# Single and Grouped Mutations in a Minibinder Against a DUF669 Domain-Containing Protein

Trp62 is the most distinctive residue of this site: a broad aromatic side chain on a strand of the target, with the lysines Lys45, Lys49 and Lys64 in the same surface. The target is a DUF669 domain-containing protein from Bacillota. Around Trp62 its strands also present Tyr74, Phe76 and Tyr78, while a loop carries Phe31, Lys32 and Asp33. The site therefore mixes greasy, aromatic patches with charge of both signs.

The binder is a small protein of four helices. Each trial changes one or more of its residues and compares the result with the working design, the best version so far. Every structure and every verdict on binding here is computed; none has been measured.

Target sequence: MANIWEKWDKNIDTAGLKDDVKKAAENKQEFKDVPKGKYEVKITKLELKASKKADEPMLACWMKIIAGEYKGQYVFYYQMLTTGFGIHVANDFLRSLESGVEIDFDNFKQYNDMLMDVAEAIETEKLEYVLDYGENDKGYKTYKIEDVFSDS

Starting binder sequence: SELSLAQRILIRTILESIAEDADEEKKEEYLENLQRFFKEVPFEEDFLKNLLSEYQKGGLDGEDIYELIFEQYKEKKKELQ

The predicted pose of the binder on its target:
Amino acid sequence: MANIWEKWDKNIDTAGLKDDVKKAAENKQEFKDVPKGKYEVKITKLELKASKKADEPMLACWMKIIAGEYKGQYVFYYQMLTTGFGIHVANDFLRSLESGVEIDFDNFKQYNDMLMDVAEAIETEKLEYVLDYGENDKGYKTYKIEDVFSDS
Amino acid sequence: SELSLAQRILIRTILESIAEDADEEKKEEYLENLQRFFKEVPFEEDFLKNLLSEYQKGGLDGEDIYELIFEQYKEKKKELQ
């Protein structure tokens, strides 16, 4: 029986696609970053996940821009939870969300349950945020919640 | 009927992300759904290009991209009704 790759190759011009991918990489016109700046955002995902190949725990937070020129685009925040400092940074971010849930790390089962509670509280209270999406002196992206408001 | 370059790259990216471990029925479902999503609603090219940029930087995997496209499809579909 034909596998999905054979069906995909039949349905899509793969020779043309191969050339298009190469041209995109050389020209970079098919990539667009959200620039650094301040954005009104809504959190649409907040979860504990493992990186696929490294199997290491990380916080994943998806922030959808809800106003302005970049409305509908996302800022994605991932924080590795493999060190005490990384967990501290994640916890500071989570506290800034003002969900009303107490933020602590005991173990990853507890942390997952806590993140589910935070996400539920944010959805129930319809919390939205002003995000300062920046960069530190070492060139790493920074994600600072500067204001919290409810869309009521 | 014609897919944009970003749309074609995203379909390939999603299917490759699930290729080695997913069953063929799931892959077929994803392909059929993505073609339908792109046919039925207009997606902003900047949204699609942002997904490609985040994938290239290692922040998203193919399942994430599928989820984001599906959510956008649902929102756009409601706007057309």

## 1. p.Ala6Ile and p.Lys49Glu

Ala6, on helix 1, only grazes the target's Glu30. Lys49, on helix 3, lies against target Glu30 and Phe31, and its backbone hydrogen-bonds with that of Lys32. The mutations enlarge the first side chain and reverse the charge of the second.

By the model, the double mutant is less likely to bind, and the starting binder remains the working design. Glu49 gains a salt bridge with target Lys32, but Ile6 finds no steady contact. Nearby, Leu5 loses Glu30, Leu52 loses Phe31 and Ser53 loses its hydrogen bond to Asp33. The new charge pair probably does not repay those losses, though the pair of mutations is not separated.

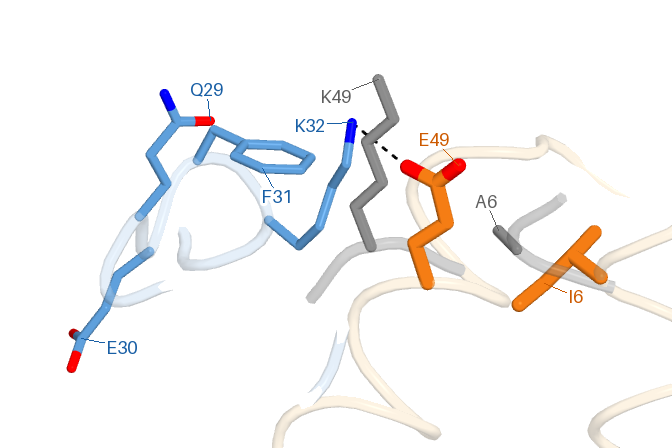
Close-up of p.Lys49Glu and p.Ala6Ile near target Gln29, Glu30, Phe31 and Lys32, with the old side chains gray, the new ones orange and the target's residues blue. Throughout, dashed lines are the polar contacts of just the one model drawn; the text counts only contacts that most of the models share.

## 2. p.Leu31Lys, p.Asp46Ala, p.Lys49Glu and p.Gln72Glu

Four mutations are made to the starting binder. Leu31, on helix 2, packs against target Trp8. Asp46, on helix 3, forms a salt bridge with target Lys32. Lys49 has the contacts described in trial 1, and Gln72, on helix 4, barely reaches target Gly72.

This version is far more likely to bind, by the model, and all four mutations enter the working design. The binder shifts on the target. Glu72 forms a salt bridge with target Lys64, Glu49 rests on Phe31, and Ser53 hydrogen-bonds to the backbone of Phe31. Lys31 has no steady contact, and Ala46 only grazes Gln73. An acid facing Lys64 is a plausible benefit, but the group cannot show which mutation matters most.

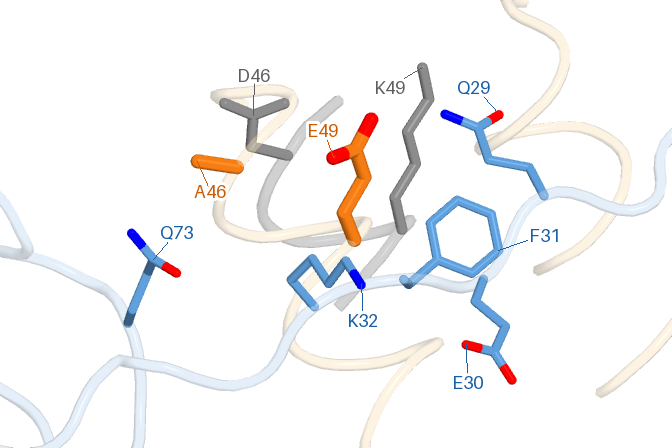
Close-up of p.Lys49Glu and p.Asp46Ala near target Gln29, Glu30, Phe31, Lys32 and Gln73.

## 3. p.Glu24Phe and p.Asn50Arg

Glu24, on helix 2, has no steady contact in the working design. Asn50, on helix 3, packs against target Gln73, and its side chain hydrogen-bonds to the backbone of Tyr74.

The model makes this pair far less likely to bind, so neither mutation is kept. Arg50 retains the hydrogen bond and leans on target Phe76, while Phe24 still touches nothing steadily. The binder shifts, bringing Asp64 near Glu47, a like charge, and taking Leu52 and Ser53 off Phe31. The longer, charged arginine may fit poorly where the compact asparagine sat, although Phe24 could contribute too.

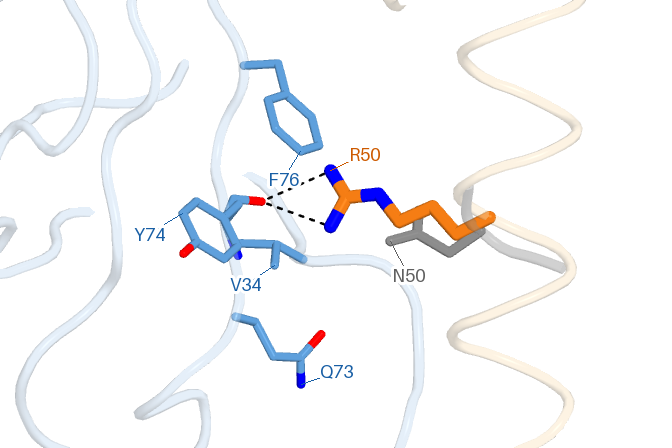
Close-up of p.Asn50Arg near target Val34, Gln73, Tyr74 and Phe76, with the old binder laid onto the new pose.

## 4. p.Glu49Asn and p.Gln56Glu

Both positions are on helix 3. Glu49 packs against target Phe31, and Gln56 lightly brushes Gln29, Glu30 and Phe31.

Binding becomes less likely, by the model, and the working design stands. Asn49 still packs against Phe31, but Glu56 has no steady contact, and Ser53 loses both its packing on Phe31 and its hydrogen bond to that residue's backbone. One possible reason is that Glu56 brings negative charge towards target Glu30; the pairing leaves this unproven.

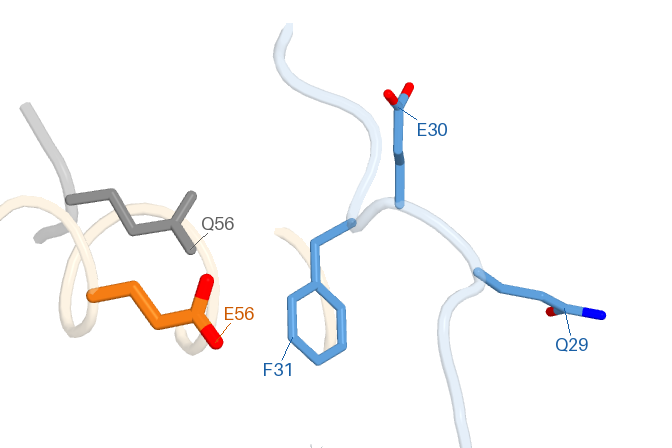
Close-up of p.Gln56Glu near target Gln29, Glu30 and Phe31.

## 5. p.Arg8Lys, p.Leu60Glu, p.Leu68Met and p.Glu75Lys

Arg8, on helix 1, forms a salt bridge with target Asp20. Leu60, in the loop before helix 4, packs against Trp62 and Phe76. Leu68, on helix 4, covers Trp62, Tyr74 and Phe76, and Glu75, further along that helix, pairs with Lys64.

Together these mutations make the binder far less likely to bind, by the model, and none is carried forward. The new residues cannot be placed reliably, so there are no contacts to interpret. From charge alone, Glu60 would suit a greasy patch badly and Lys75 would face a target lysine, but the four effects remain entangled.

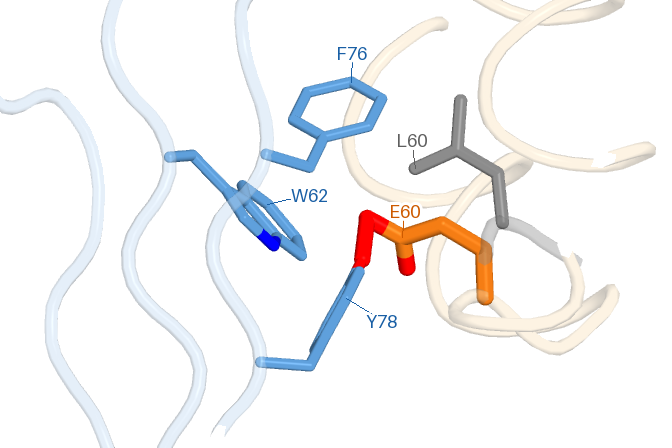
Close-up of p.Leu60Glu near target Trp62, Phe76 and Tyr78.

## 6. p.Gln35Leu

Gln35 sits on helix 2 and makes no steady contact with the target. The single mutation replaces its polar side chain with a greasy one.

The model rates the new version more likely to bind, and p.Gln35Leu joins the working design. Leu35 does not touch the target either. The changes appear on helix 1, where Leu5 packs against target Gln29, Arg8 forms a salt bridge with Glu26, and Ile9 packs against Glu26. Any benefit must therefore be indirect, and the contacts do not show how it arises.

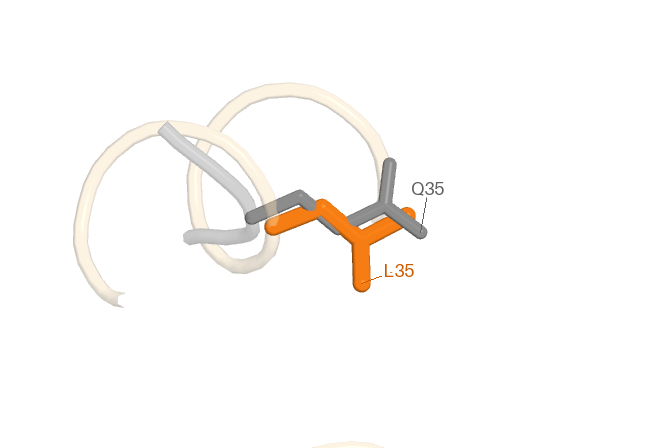
Close-up of p.Gln35Leu, with no target residue close enough to be drawn.

## 7. p.Leu52Ile and p.Gly59Trp

Leu52, on helix 3, packs against target Phe31. Gly59, in the loop between helices 3 and 4, has no side chain and hydrogen-bonds to Tyr78 through its backbone.

With both mutations the binder is more likely to bind, by the model, and both are retained. Ile52 keeps the contact with Phe31. Trp59 spreads over target Met58, Tyr78 and Met80, Leu60 also reaches Tyr78, and Lys57 hydrogen-bonds to Tyr133. Gln56 gives up its hydrogen bonds to the backbones of Gln29 and Phe31. The large aromatic surface of Trp59 is the likelier source of the gain, though the pair is not separated.

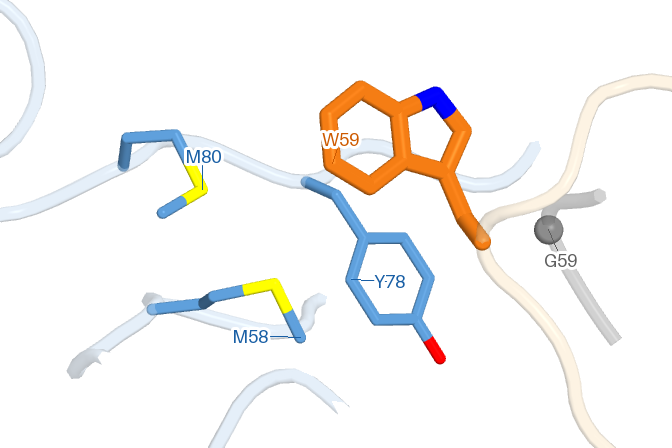
Close-up of p.Gly59Trp near target Met58, Tyr78 and Met80.

## 8. p.Asn50His and p.Leu60Ser

Asn50 still packs against target Gln73 and hydrogen-bonds to the backbone of Tyr74. Leu60 now packs against Trp62, Phe76 and Tyr78.

This combination is far less likely to bind, by the model, and the working design is unchanged. His50 keeps the old contacts and adds packing on Tyr74 and Phe76. Ser60 retains only a hydrogen bond to Tyr78. Elsewhere, Arg12 loses its hydrogen bond to Asn27 and Lys57 loses Tyr133 as the binder shifts. The small polar serine probably leaves the greasy surface poorly covered, but the part played by His50 is unknown.

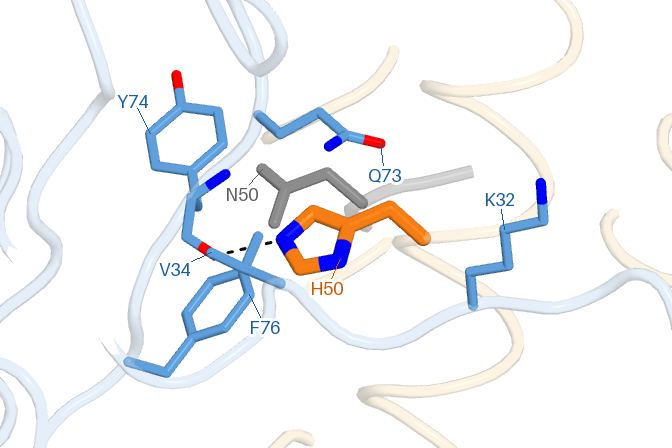
Close-up of p.Asn50His near target Lys32, Val34, Gln73, Tyr74 and Phe76.

## 9. p.Asp21Glu

Asp21, on helix 1, just reaches target Lys52. The mutation lengthens the side chain and keeps its negative charge.

The model sees essentially no change in the likelihood of binding, and the working design keeps Asp21. Glu21 does form a salt bridge with Lys52, and Ser53 gains a hydrogen bond to Asp33. Since Lys52 already pairs with the binder's Asp61, a second acid may add little.

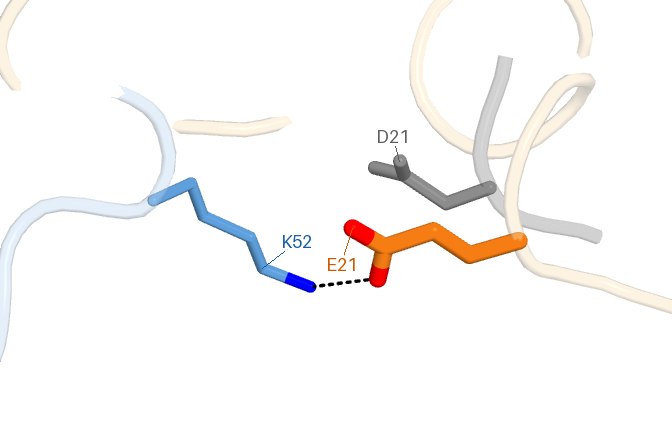
Close-up of p.Asp21Glu near target Lys52.

## 10. p.Asn50Pro

Asn50 is changed alone here, from the contacts given in trial 8. Proline can neither reproduce its polar side chain nor sit easily within a helix.

Binding is far less likely, by the model, and asparagine stays. Pro50 has no steady contact. The binder shifts, Ile9 leaves target Phe31, Arg12 loses Asn27 and Lys57 loses its salt bridge with Asp33. A disturbed helix 3 would be consistent with losses spread this widely.

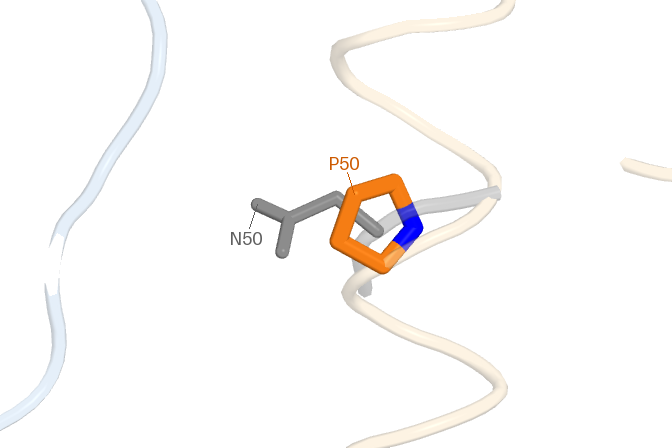
Close-up of p.Asn50Pro, with the old binder laid onto the new pose and no target residue close enough to be drawn.

## 11. p.Leu5Phe and p.Glu67Arg

Leu5, on helix 1, packs against target Glu26 and Gln29. Glu67, on helix 4, forms a salt bridge with Lys45 and lies against Trp62.

The pair is less likely to bind, by the model, and is not adopted. Phe5 exchanges Glu26 for Phe31 while keeping Gln29. Arg67 sits near Lys45 and no longer packs against Trp62, and Arg12 loses Asn27. Replacing an attraction to Lys45 with a repulsion is the likelier fault, though Phe5 is not tested alone.

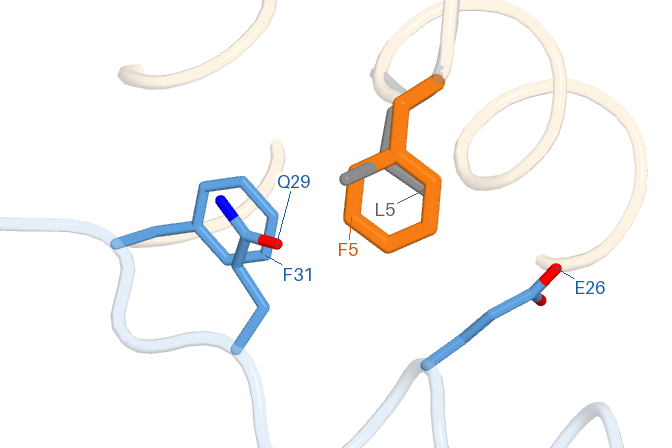
Close-up of p.Leu5Phe near target Glu26, Gln29 and Phe31.

## 12. p.Ile9Trp, p.Glu54Tyr, p.Gln56Leu and p.Leu60Ile

Ile9, on helix 1, packs against target Phe31. On helix 3, Glu54 packs against Phe76 but lies near the like-charged Asp33, and Gln56 barely touches Gln29. Leu60 covers Trp62, Phe76 and Tyr78.

By the model, the quadruple mutant is far less likely to bind, and the working design holds. Trp9 moves to Val21. Tyr54 packs on Tyr74 and Phe76 and hydrogen-bonds to the backbone of Tyr74, but Ile60 keeps only Phe76. Phe47 loses Tyr74, and Asn50 loses its hydrogen bond there. The added bulk may push neighbors out of place; which mutation does so is unclear.

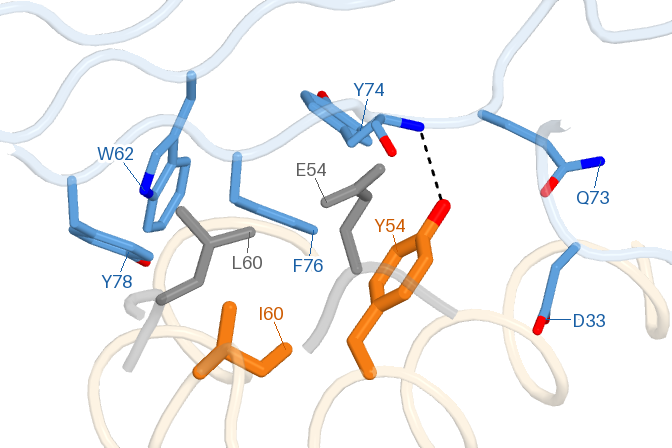
Close-up of p.Glu54Tyr and p.Leu60Ile near target Asp33, Trp62, Gln73, Tyr74, Phe76 and Tyr78.

## 13. p.Asp64Val

Asp64, on helix 4, forms a salt bridge with target Lys49 and packs against Trp62. Valine offers similar bulk without the charge.

This single mutation makes binding far less likely, by the model, so Asp64 remains. Val64 still packs against Trp62, but the link to Lys49 is gone and Leu60 loses its own contact with Trp62. The missing negative charge opposite a lysine is the simplest explanation.

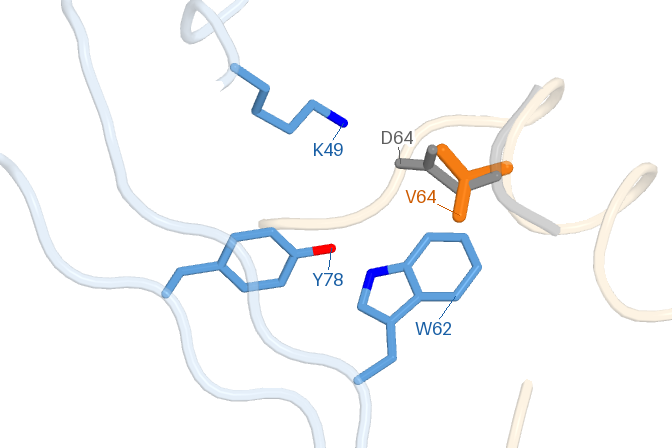
Close-up of p.Asp64Val near target Lys49, Trp62 and Tyr78.

## 14. p.Glu2Pro, p.Ala46Asp, p.Trp59Gly and p.Phe70Lys

Glu2, near the start of the chain, and Phe70, on helix 4, have no steady target contact. Ala46 grazes Gln73, and Trp59 covers Met58, Tyr78 and Met80. Two of the mutations restore starting residues: Asp46 and Gly59.

The group is far less likely to bind, by the model, and the working design is kept. Asp46 regains its salt bridge with target Lys32, and Gly59 its backbone hydrogen bond to Tyr78. Ser53 leaves Phe31, Lys57 loses Tyr133 and Leu60 loses Tyr78. Removing the aromatic surface of Trp59 probably hurts, but the other three changes may share the blame.

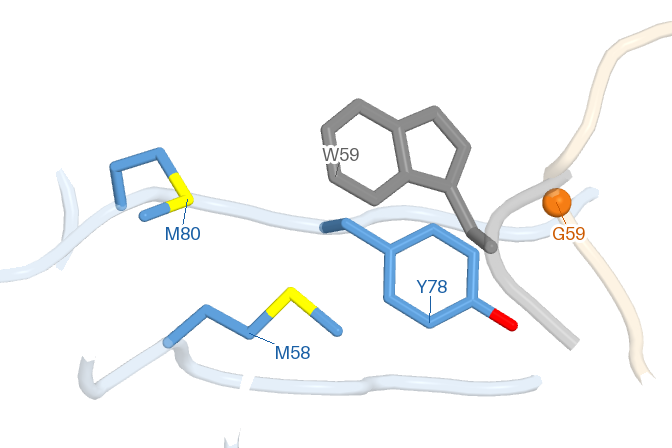
Close-up of p.Trp59Gly near target Met58, Tyr78 and Met80.

## 15. p.Glu49Tyr, p.Ser53Gly, p.Lys57Asn and p.Leu68Trp

Glu49 packs against target Phe31. Ser53 does too, and hydrogen-bonds to its backbone. Lys57, also on helix 3, pairs with Asp33 and hydrogen-bonds to Tyr133. Leu68 covers Trp62, Tyr74 and Phe76.

Binding falls to far less likely, by the model, and no mutation is accepted. The binder adopts a different pose, in which Tyr49 packs against Trp62, Tyr74 and Phe76, and Trp68 against Lys52. Asn57 hydrogen-bonds to the backbone of Phe76, while Gly53 makes only light contact. Losing the charge of Lys57 opposite Asp33 may matter, but so broad a rearrangement hides individual effects.

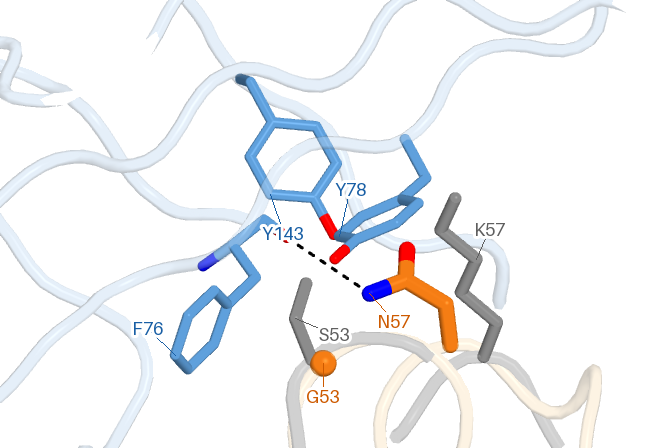
Close-up of p.Lys57Asn and p.Ser53Gly near target Phe76, Tyr78 and Tyr143, with the old binder laid onto the new pose.

## 16. p.Asn50Phe

Asn50 is again changed alone, this time to a large aromatic residue. Its packing on target Gln73 and its hydrogen bond to the backbone of Tyr74 are at stake.

The result is far less likely to bind, by the model, and Asn50 stays. Phe50 packs against Phe31 and Phe76, but the binder shifts, Phe47 loses Tyr74, Ile9 loses Phe31, and Asp64 comes near the like-charged Glu47. Greasy contact seems a poor substitute for a compact polar side chain here. The hydrogen bond cannot be the whole story, since Arg50 and His50 keep it in groups that also fare badly.

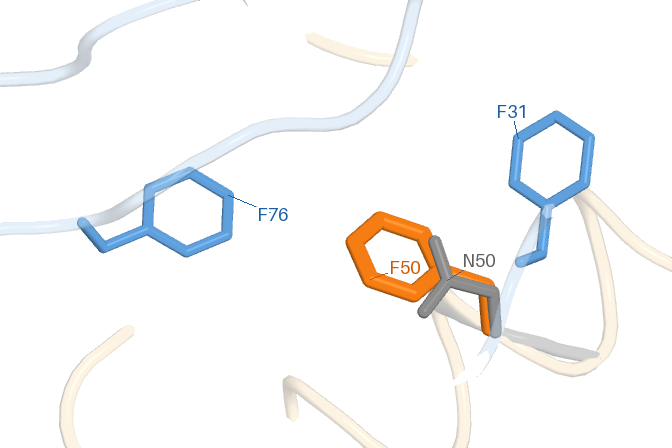
Close-up of p.Asn50Phe near target Phe31 and Phe76, with the old binder laid onto the new pose.

## 17. p.Ala46Ile

Ala46, on helix 3, barely touches target Gln73. The mutation gives it a larger greasy side chain.

The model considers this version less likely to bind, and alanine is kept. Ile46 packs against Lys32 and Gln73, and Glu49 gains a hydrogen bond to the backbone of Lys32. In exchange, Asn50 loses its packing on Gln73 and Ser53 its packing on Phe31. The extra bulk probably displaces better-placed neighbors.

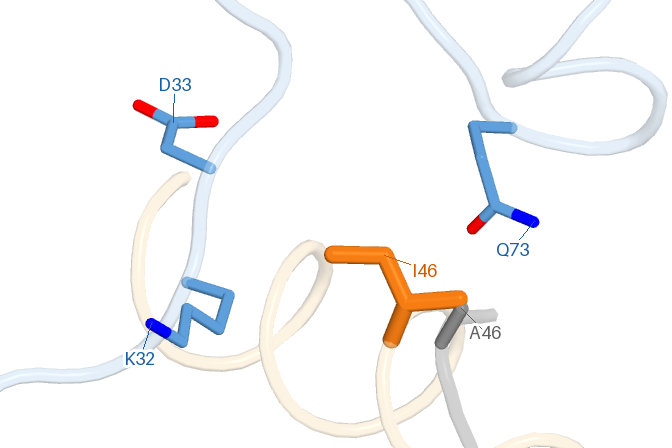
Close-up of p.Ala46Ile near target Lys32, Asp33 and Gln73.

## 18. p.Ser53Lys and p.Asp61Gln

Ser53 packs against target Phe31 and hydrogen-bonds to its backbone. Asp61, in the loop before helix 4, forms a salt bridge with Lys52.

The likelihood of binding is about level with before, by the model, and the working design is not replaced. Lys53 packs against Phe31, Lys32 and Asp33, while Gln61 still packs against Lys52 without the charge pair. The retained packing may offset the lost polar contacts, or the two mutations may cancel each other.

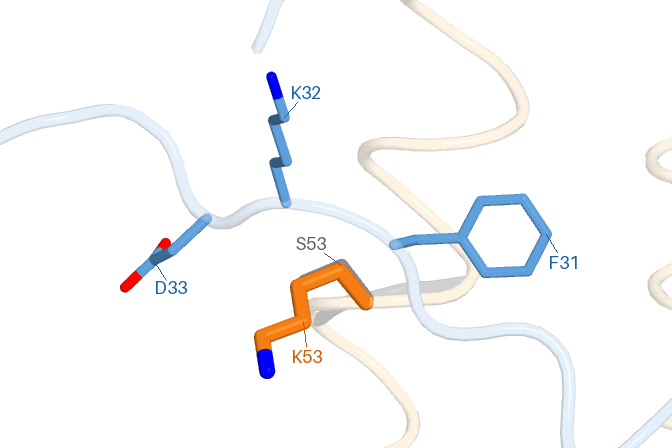
Close-up of p.Ser53Lys near target Phe31, Lys32 and Asp33.

## 19. p.Ile18Val, p.Glu49Gln, p.Trp59Gly and p.Lys78Ala

Ile18, on helix 1, and Lys78, on helix 4, make no steady target contact. Glu49 packs against Phe31, and Trp59 covers Met58, Tyr78 and Met80.

This group is far less likely to bind, by the model, and none of it is kept. Gln49 holds Phe31 and hydrogen-bonds to the backbone of Lys32. Gly59 recovers only its backbone hydrogen bond to Tyr78, while Arg12 loses Asn27 and Lys57 loses Tyr133. As in trial 14, the lost tryptophan surface is a reasonable suspect, but again it is not isolated.

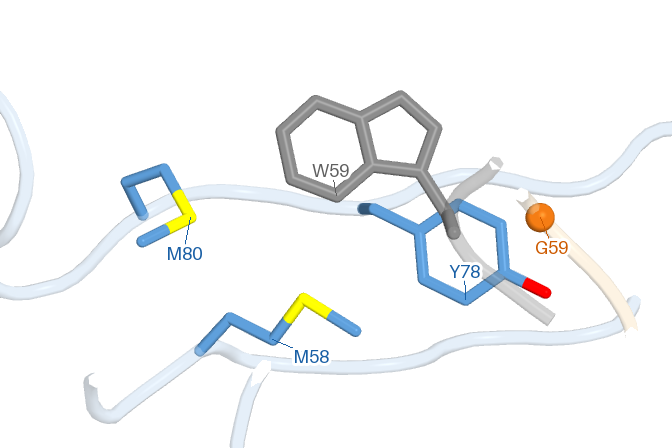
Close-up of p.Trp59Gly near target Met58, Tyr78 and Met80.

## The final design

The best design overall is the working design reached in trial 7. It carries p.Leu31Lys, p.Gln35Leu, p.Asp46Ala, p.Lys49Glu, p.Leu52Ile, p.Gly59Trp and p.Gln72Glu, and by the model it is far more likely to bind than the starting binder.

Final binder sequence: SELSLAQRILIRTILESIAEDADEEKKEEYKENLLRFFKEVPFEEAFLENLISEYQKGWLDGEDIYELIFEEYKEKKKELQ

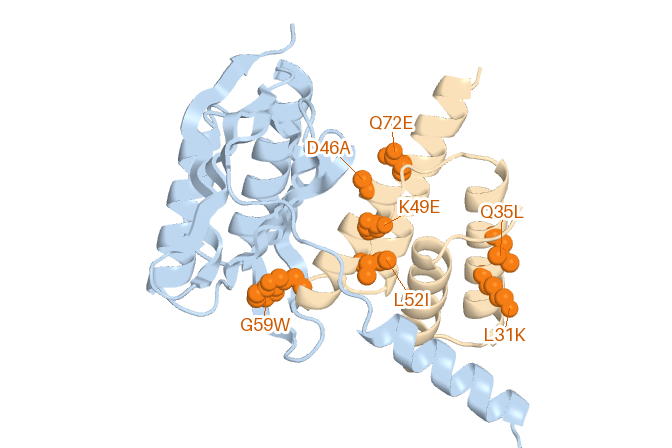
The whole final complex, with the target pale blue, the binder pale orange and the side chains that differ from the start shown as orange spheres.

## What this target wants from a binder

The predictions favor a greasy loop and helix 4 against the target's aromatic strands. Position 59 appears to want a broad aromatic side chain over Met58, Tyr78 and Met80, and position 60 a leucine: glutamate, serine and isoleucine all appear there in groups that fare much worse. Leucine at 68 covers Trp62, Tyr74 and Phe76, though its replacements were also tried only in groups.

Around that patch, the lysines call for acids. Asp64 opposite Lys49 has the clearest support, because its loss was tested alone. Glu67 opposite Lys45, and Glu72 and Glu75 opposite Lys64, follow the same logic with less certainty. Lys57 is the reverse case, a positive charge facing Asp33.

On helix 3, position 50 favors asparagine. Proline and phenylalanine fail there alone, and arginine and histidine fail in company. Position 46 favors a small alanine over isoleucine, while 52 accepts a greasy residue against Phe31. Position 49 is harder to read: glutamate appears in both a weaker pair and a much stronger group, so its value seems to depend on its surroundings.

What to avoid is bulk that displaces neighbors, charge set against like charge, and polar residues over the aromatic patch. New contacts alone are a poor guide: Ile46 and Phe50 both gain packing and still lose ground, Glu21 gains a salt bridge to no effect, and Leu35 helps without touching the target.